# Side-chain swaps in a nanobody against a TIGR03067 domain-containing protein

The target is a TIGR03067 domain-containing protein from Candidatus Rokubacteria bacterium.

Target sequence: MSGARGLMLSSALLLFSCASLHSPVAIPNTQTLAGAWHGRVSGFAGHAMAVMTIADTGAYSGTMFLDAGDKPFQGAIVVVDSGRVRYQGTLGNGIVRLEQRGGTQVLRFVQDGGGGGASFSRPP

Starting nanobody (VHH), numbered sequentially along the chain: QVQLQESGGGSVQPGGSLTLSCAASGYTGRIILMGWFRQAPGKENEGVAAIFVSDGDSTYADSVKGRFTISRDNAKDTVYLRMNSLKPEDTAIYYCASIVYNPKYLRLTRYWGQGTQVTVSS

Co-folded model of the target and the binder:
Amino acid sequence: MSGARGLMLSSALLLFSCASLHSPVAIPNTQTLAGAWHGRVSGFAGHAMAVMTIADTGAYSGTMFLDAGDKPFQGAIVVVDSGRVRYQGTLGNGIVRLEQRGGTQVLRFVQDGGGGGASFSRPP
Amino acid sequence: QVQLQESGGGSVQPGGSLTLSCAASGYTGRIILMGWFRQAPGKENEGVAAIFVSDGDSTYADSVKGRFTISRDNAKDTVYLRMNSLKPEDTAIYYCASIVYNPKYLRLTRYWGQGTQVTVSS
């Protein structure tokens, strides 16, 4: 099924590359992230719909929508250097990535230790 | 002045159906999310359903999944809650809510309607 890595792997990679294109986008400062975002926060309990604003300073606040009502969250994004962006707050701590997915930019929070995260996009 | 106008509440027998509607007006900025919450006597306010205005992605409380459907008409800034197979425990005041983003102040603001009563009893 997947014997030779050379030719067959190249063909399979081309097919999967066409189906899911993800490109990293640089975050030079927190001002580029300012504004409204919406998406989902994930963890052991599943997904929660969420909305968030990020200020020019990188401070963020938002609300998760859960079955028993909504819950606020807040924290900060810090650009340590042009290649390293982190978040910390009530959602936990981790890295921040911005990715181009087709015609949409997706802001990802990836929690340290791998137990959770979030994905946000700009409202159109 | 932001207004959320609910309608469609009333009394039905168990197993019956109602459709609530909520029309938004008077806001500055963009509506991001609209949804429904409910409060029964002696209970905390609980979320029922919510929908992102931009793409229609939605969520439901487990207690209403399969029975209730939220939908939107963006041309009228209106959301609907179709409630089927109603049970006595669905009796509550149902509140429309919206979250509006004001880009001038980078602020999300939640607005509430006045509520509409739904009563399910024989």
């Amino acid at each position: 099924m997947s014997g030779a890595r050379g030719l067959m792997l190249s063909s399979a990679l081309l097919l999967f590359s066409c189906a899911s294109l993800h490109s990293p986008v640089a975050i030079p400062n927190t001002q580029t992230l300012a504004g409204a975002w919406h998406g989902r926060v994930s963890g052991f309990a599943g997904h929660a719909m969420a909305v968030m604003t990020i200020a020019d300073t990188g401070a963020y606040s938002g609300t998760m929508f859960l079955d028993a009502g909504d819950k606020p969250f807040q924290g900060a994004i810090v650009v340590v250097d042009s290649g390293r962006v982190r978040y910390q707050g009530t959602l936990g701590n981790g890295i921040v990535r911005l990715e181009q997915r087709g015609g949409t930019q997706v802001l990802r929070f990836v929690q340290d230790g791998g137990g959770g995260g979030a994905s946000f996009s700009r409202p159109p | 002045q932001v207004q959320l106008q609910e309608s469609g509440g009333g009394s039905v027998q168990p197993g019956g159906s109602l459709t609530l509607s909520c029309a938004a007006s008077g806001y500055t900025g963009r509506i991001i999310l609209m949804g429904w919450f409910r409060q029964a006597p002696g209970k905390e306010n609980e979320g029922v359903a919510a929908i992102f205005v931009s793409d229609g992605d939605s969520t439901y409380a487990d207690s209403v999944k399969g029975r209730f459907t939220i939908s939107r008409d963006n041309a009228k800034d209106t959301v609907y809650l179709r409630m089927n197979s109603l049970k006595p425990e669905d009796t509550a005041i149902y509140y429309c809510a919206s979250i509006v983003y004001n880009p001038k102040y980078l602020r999300l603001t939640r607005y509430w309607g006045q509520g509409t009563q739904v009563t399910v009893s024989s």

All structures and binding effects described here are predicted by computation, and none is a laboratory measurement.

## A97R

The A97R swap in the binder's CDR3 is predicted to help binding relative to the starting design. A97 has no stable contact with the target, whereas R97 rests against target F65 and forms a salt bridge with target D70. The gain probably comes from reach and charge: arginine spans a gap that alanine cannot and brings a positive group to an acidic side chain. This design becomes the incumbent, the best so far and the base for further swaps.

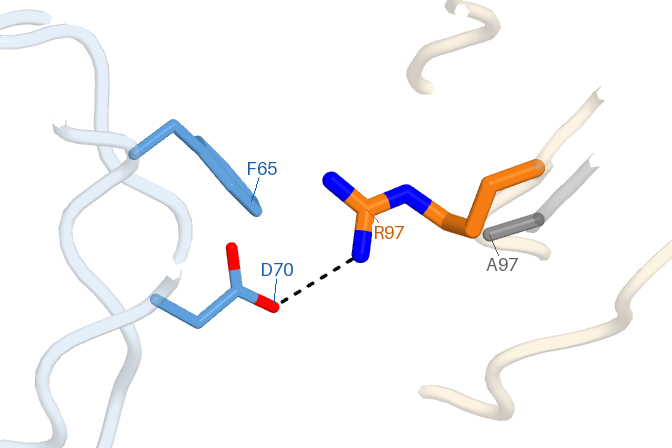
Close-up of A97R, with the old side chain in gray, the new one in orange, and target residues F65 and D70 in blue. Only one of the repeated predictions is pictured each time, with dashes for its possible hydrogen bonds; the text follows the consensus of the predictions, so the two can differ.

## F52Y

The F52Y variant, changed in CDR2, is modelled as a far worse binder than the incumbent. Binder F52 lies across target H38, G39, M49 and V51. With tyrosine there, the complex has no reliable predicted arrangement, so new contacts cannot be assigned. Tyrosine adds only a hydroxyl, which suggests that this largely nonpolar patch lacks either room for the group or a hydrogen-bond partner for it. F52 stays.

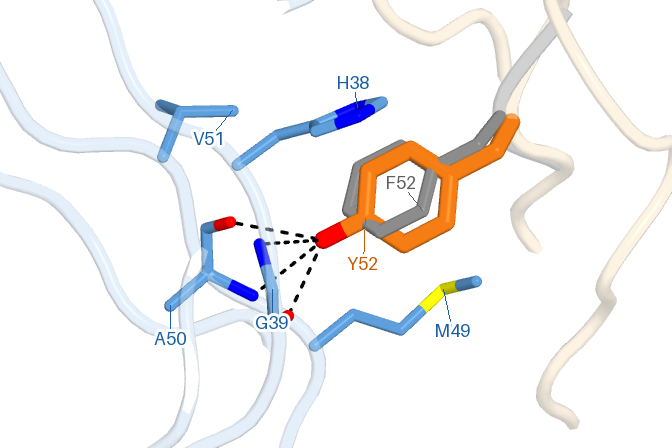
Close-up of F52Y with target residues H38, G39, M49, A50 and V51.

## D55T and V100T

In the variant carrying D55T in CDR2 and V100T in CDR3, predicted recognition of the target is improved over the incumbent. Binder D55 makes no persistent contact, and T55 only grazes target H38. Position 100 has no lasting contact as either valine or threonine. These small differences do not explain the gain, and neither swap can be credited alone. Both join A97R in the new incumbent.

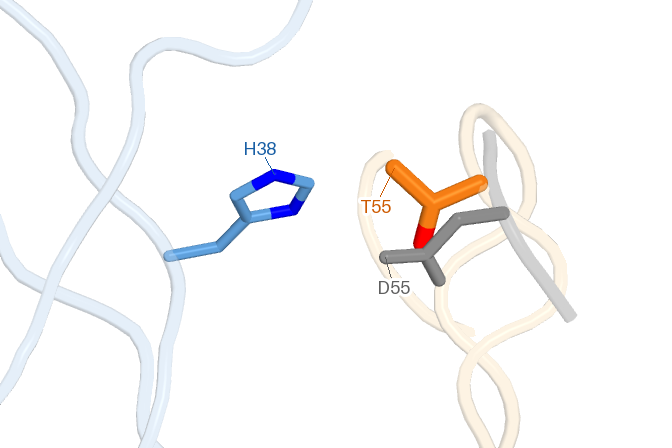
Close-up of D55T with target residue H38.

## T55D and R97A

With T55D in CDR2 and R97A in CDR3, affinity is estimated to be far lower than that of the incumbent. The pair restores the original residues at both positions, leaving V100T as the only difference from the start. It removes the threonine that brushes target H38 and the arginine that engages target F65 and D70, and the binder can no longer be placed with confidence. Loss of the salt bridge is a plausible cause, although the returning aspartate may contribute. The incumbent keeps T55 and R97.

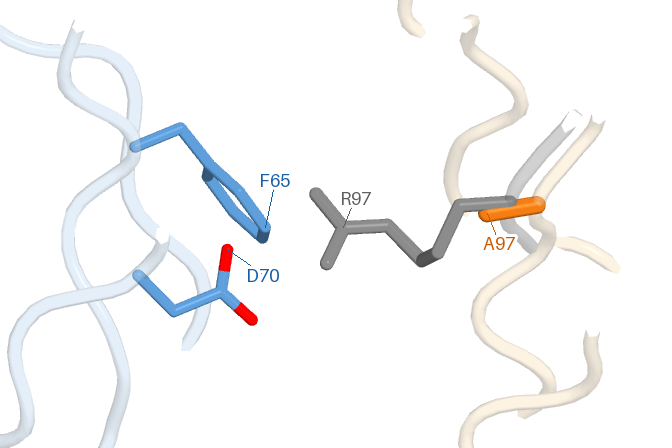
Close-up of R97A with target residues F65 and D70.

## F52G

For the F52G variant, the computed affinity declines sharply. Glycine removes the whole CDR2 side chain that covers target H38, G39, M49 and V51, and no dependable binding geometry emerges. The likely cost is the loss of buried nonpolar surface, perhaps compounded by a more flexible backbone. The swap is dropped.

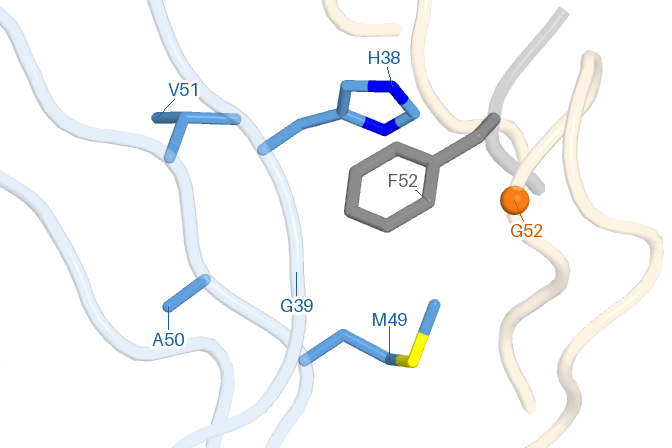
Close-up of F52G with target residues H38, G39, M49, A50 and V51.

## Y101Q

In the predictions, the Y101Q mutant looks like a large step backward. In the incumbent, Y101 of CDR3 leans against target A36 and T53, while the glutamine design yields no trustworthy model of the complex. Glutamine can still form hydrogen bonds, but it is flexible and lacks a broad, flat face. The ring therefore seems to matter for covering these small target residues, and Y101 is retained.

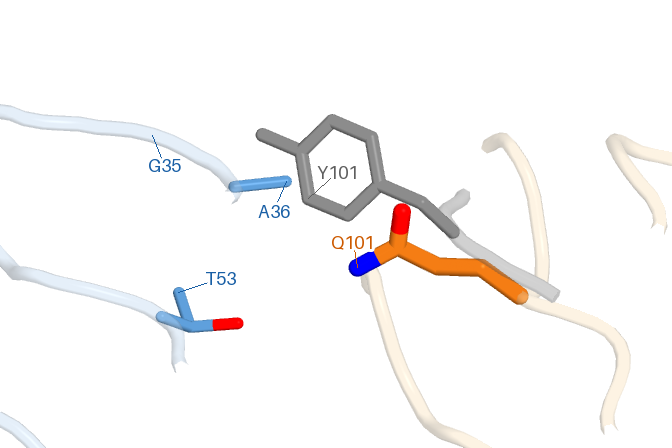
Close-up of Y101Q with target residues G35, A36 and T53.

## L33V and Y101N

Together, L33V in CDR1 and Y101N in CDR3 are predicted to hurt binding severely relative to the incumbent. Binder L33 contacts target M49 and F65, but the shorter valine reaches only F65. N101 gives up the tyrosine's contact with target T53 and scarcely meets A36.

Elsewhere, binder F52 gains contact with target A50, but hydrogen bonds involving the backbone disappear between binder G47 and D62 and target D67, and between binder S58 and target R40. The smaller side chains may shift how the whole nanobody sits, though their effects cannot be separated. Neither swap is kept.

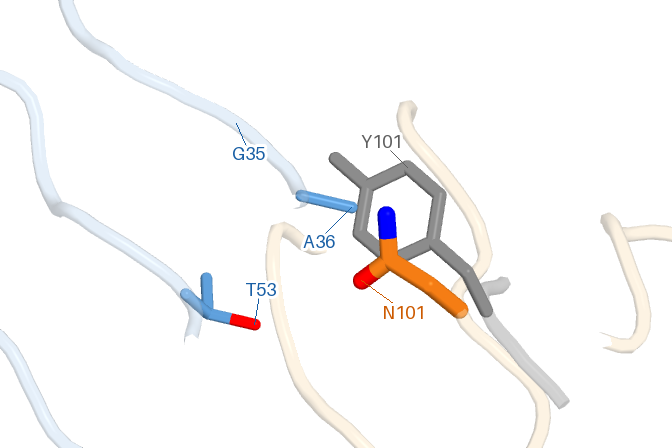
Close-up of Y101N with target residues G35, A36 and T53.

## R30Y and F52S

The variant with R30Y in CDR1 and F52S in CDR2 is expected to be a much worse binder than the incumbent. Y30 still lies against target P124 but lacks the arginine's hydrogen bond to that residue's backbone. S52 only skims target H38 and M49, in place of the phenylalanine's broad contact.

Binder S54 gains a hydrogen bond to target H38, and binder D57 and Y101 settle against target R40 and P123, respectively. However, binder D62 loses its backbone hydrogen bond with target D67, Y101 leaves target T53, and binder L108 leaves target M52. A penalty for a small residue at 52 would agree with F52G, but R30Y may share the responsibility. The incumbent is unchanged.

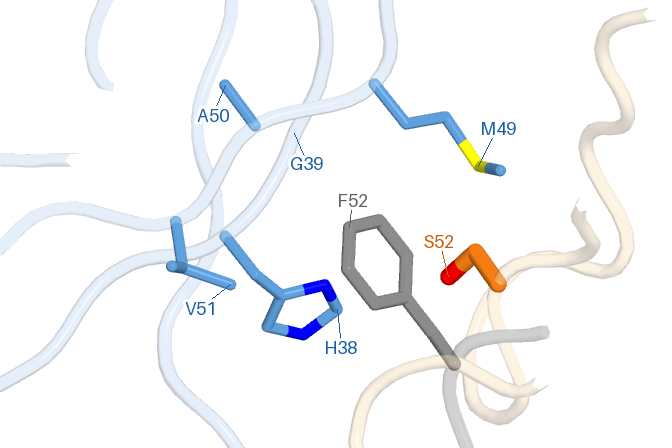
Close-up of F52S with target residues H38, G39, M49, A50 and V51.

## L108G

In the L108G variant, modelled recognition of the target is far poorer than in the incumbent. L108 of CDR3 lies along a target strand, against V51, M52 and T53. With glycine there, the binder's position on the target is too uncertain to give contacts. Leucine probably serves as a hydrophobic anchor on this strand, and glycine may also loosen the loop. L108 stays.

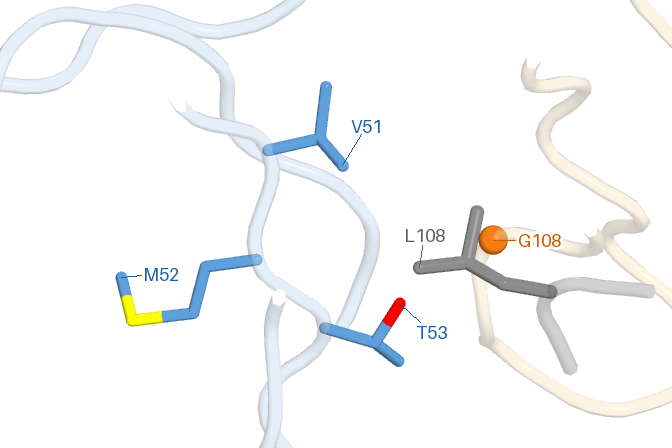
Close-up of L108G with target residues V51, M52 and T53.

## R97K and Y101L

With R97K and Y101L, both in CDR3, affinity is estimated to be lower than that of the incumbent. K97 preserves the salt bridge with target D70 but loses the contact with target F65. L101 holds on to target A36 but not T53. Binder L106 picks up target G35, while binder L33 and I99 part from target M49 and V51, respectively.

The setback is milder than with Y101Q, possibly because leucine preserves some nonpolar contact while lysine preserves the charge. The design does not show which swap costs more, and neither is carried forward.

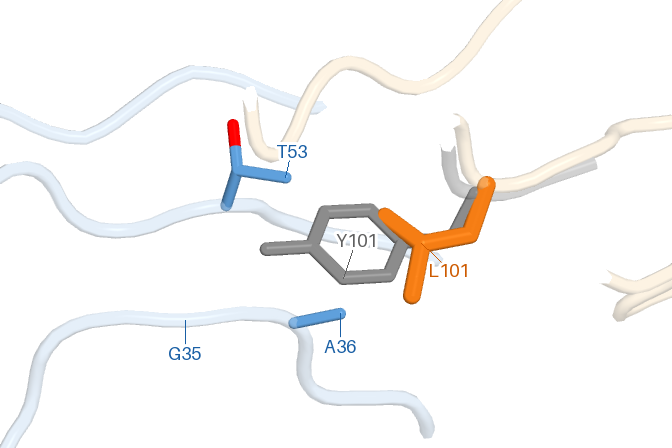
Close-up of Y101L with target residues G35, A36 and T53.

## F52L

For the F52L variant, the predicted affinity holds roughly steady against the incumbent. L52 retains target H38 and M49 but no longer reaches G39 or V51. Binder R30 gains a hydrogen bond to the backbone of target P123, and binder D57 meets target M49. In exchange, binder L33 loses target M49, R97 loses target F65, and binder G47 loses its backbone hydrogen bond with target D67.

Set beside tyrosine, glycine and serine, leucine suggests that this CDR2 position needs a bulky, wholly nonpolar side chain, which need not be aromatic. With no clear gain, the incumbent keeps F52.

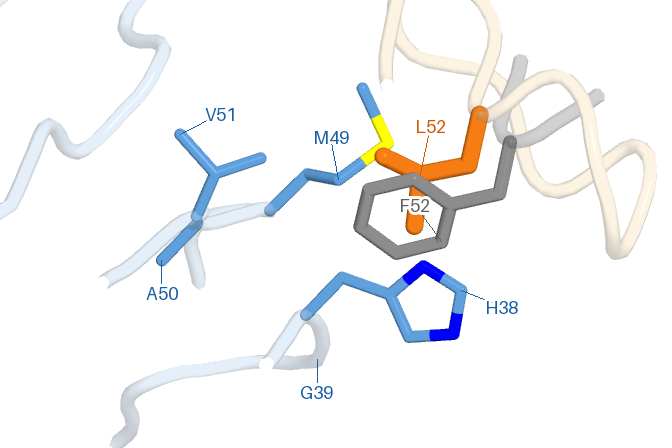
Close-up of F52L with target residues H38, G39, M49, A50 and V51.

## T55R

As modelled, the T55R mutant looks like a major step back from the incumbent. T55 in CDR2 lightly brushes target H38, and R55 makes similarly faint contact with target H38 and S121. Binder L33 also loses target M49. These modest changes do not account for so large a drop. Arginine finds no salt bridge here, so it may add bulk and charge without compensation. T55 is retained.

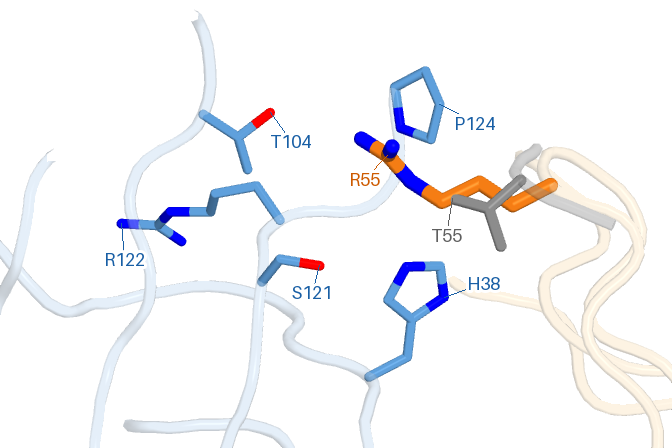
Close-up of T55R with target residues H38, T104, S121, R122 and P124.

## L33F

The L33F swap in CDR1 is computed to hurt binding greatly compared with the incumbent. Leucine touches both target M49 and F65, whereas phenylalanine touches only F65. Valine loses the same contact in the design pairing L33V with Y101N, so the position may depend on leucine's shape more than on hydrophobicity alone. The M49 contact is unlikely to be the whole explanation, since F52L also loses it with no clear penalty. L33 stays.

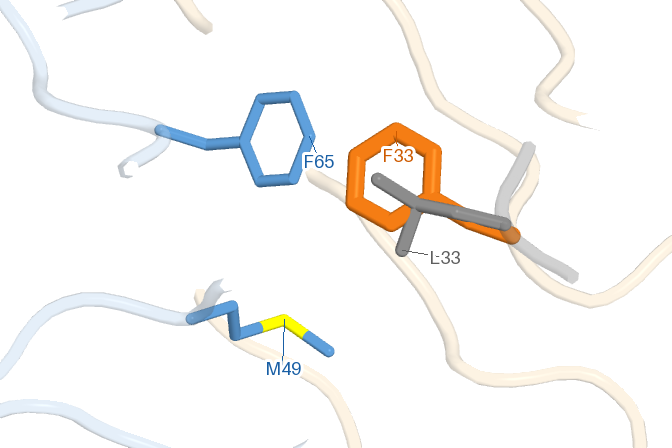
Close-up of L33F with target residues M49 and F65.

## I32L

The I32L variant, changed in CDR1, is predicted to be a far better binder than the incumbent. I32 sits against target H38 and P123, while L32 keeps P123 and exchanges H38 for V51. Binder L33 also gains target V51, and binder framework residue F37 comes against target F65 and G69. Meanwhile, binder L33, R97 and I99 all lose contact with F65.

Leucine has the same size as isoleucine but branches one carbon farther from the backbone. That change in shape appears to let the interface repack, with CDR1 gathering around target V51 and the framework covering target F65. I32L joins the incumbent.

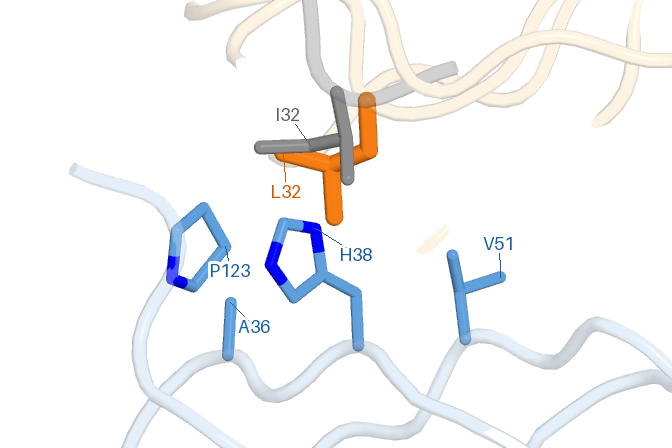
Close-up of I32L with target residues A36, H38, V51 and P123.

## I99L and R110H

In the variant with I99L and R110H, both in CDR3, predicted recognition of the target is much poorer than in the incumbent. Binder I99 fits against target V51 and T63, and binder R110 forms a salt bridge with target D70. After the swaps, no bound arrangement is predicted with confidence. Histidine is shorter than arginine and mostly uncharged at neutral pH, so it probably cannot sustain the salt bridge. Altered branching at 99 could also disturb the fit. Both swaps are dropped.

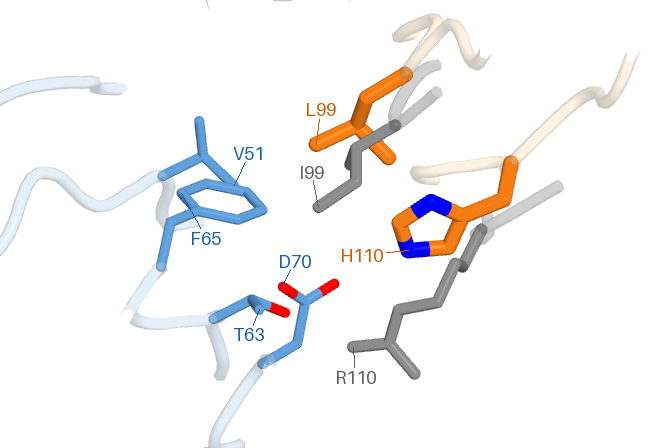
Close-up of I99L and R110H with target residues V51, T63, F65 and D70.

## S58R

The S58R variant's affinity is estimated to be far lower than that of the incumbent. S58 in CDR2 makes only glancing contact with target R40 and M49, while R58 has a backbone hydrogen bond with R40. That contact does not explain the decline. One possibility is that added positive charge is unfavorable so near target R40, which already pairs with binder D57. The incumbent keeps S58.

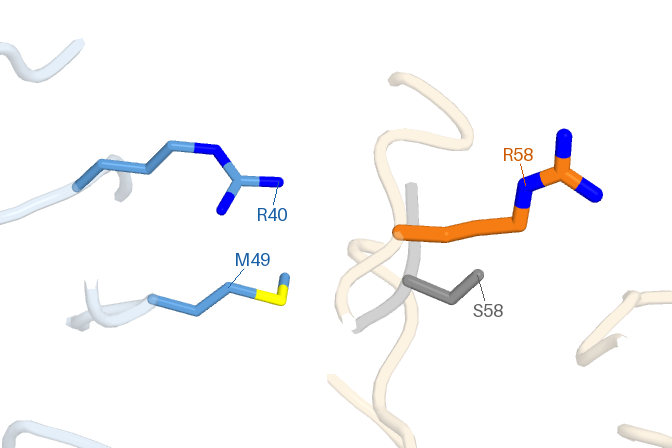
Close-up of S58R with target residues R40 and M49.

## The design with I32L, D55T, A97R and V100T

The best design overall carries I32L, D55T, A97R and V100T. It is predicted to bind far better than the starting nanobody, and its interface is modelled with confidence.

Final sequence: QVQLQESGGGSVQPGGSLTLSCAASGYTGRILLMGWFRQAPGKENEGVAAIFVSTGDSTYADSVKGRFTISRDNAKDTVYLRMNSLKPEDTAIYYCRSITYNPKYLRLTRYWGQGTQVTVSS

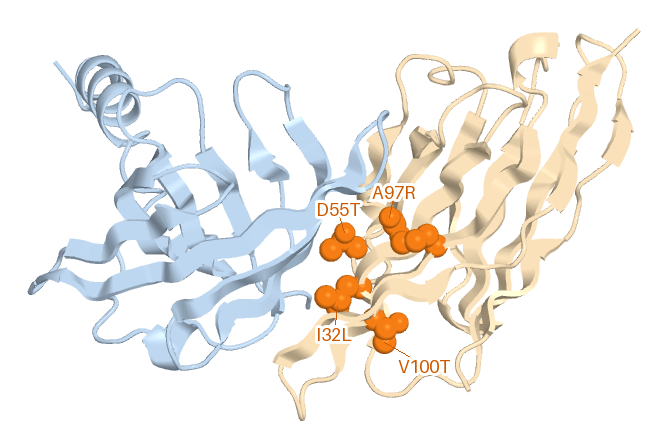
The whole final complex, with the target in pale blue, the binder in pale orange, and the side chains that differ from the start as orange spheres.

## What the predictions favor for this target

The predictions favor closely fitted nonpolar side chains over the target strands bearing M49, V51, T53 and F65. In the binder's CDR1, leucine is the preferred residue among those tried at 32 and 33, and both leucines meet target V51. Position 52 in CDR2 needs hydrophobic bulk, with phenylalanine and leucine about equal. In CDR3, the favored residues are an aromatic Y101 over target G35, A36 and T53, and a hydrophobic L108 along target V51 to T53. Binder F37 and I99 extend this surface, although neither is tested alone.

Polar contacts complete the modelled interface. Long, positive side chains at binder 97 and 110 pair with target D70, with the clearest evidence for arginine at 97. Binder D57 pairs with target R40. Hydrogen bonds involving the backbone link binder G47 and D62 to target D67, and binder R30 to target P124. Threonines at binder 55 and 100 are favored as a pair, for reasons the contacts leave open.

Among single binder swaps, the predictions argue against glycine at 52 or 108, tyrosine at 52, glutamine at 101, phenylalanine at 33, and arginine at 55 or 58. Swaps that fare poorly only in combination, such as F52S, Y101N and R110H, warrant caution on weaker evidence. Added positive charge is favored where it finds an acidic partner, and on the nonpolar surface a side chain's shape can matter as much as its size.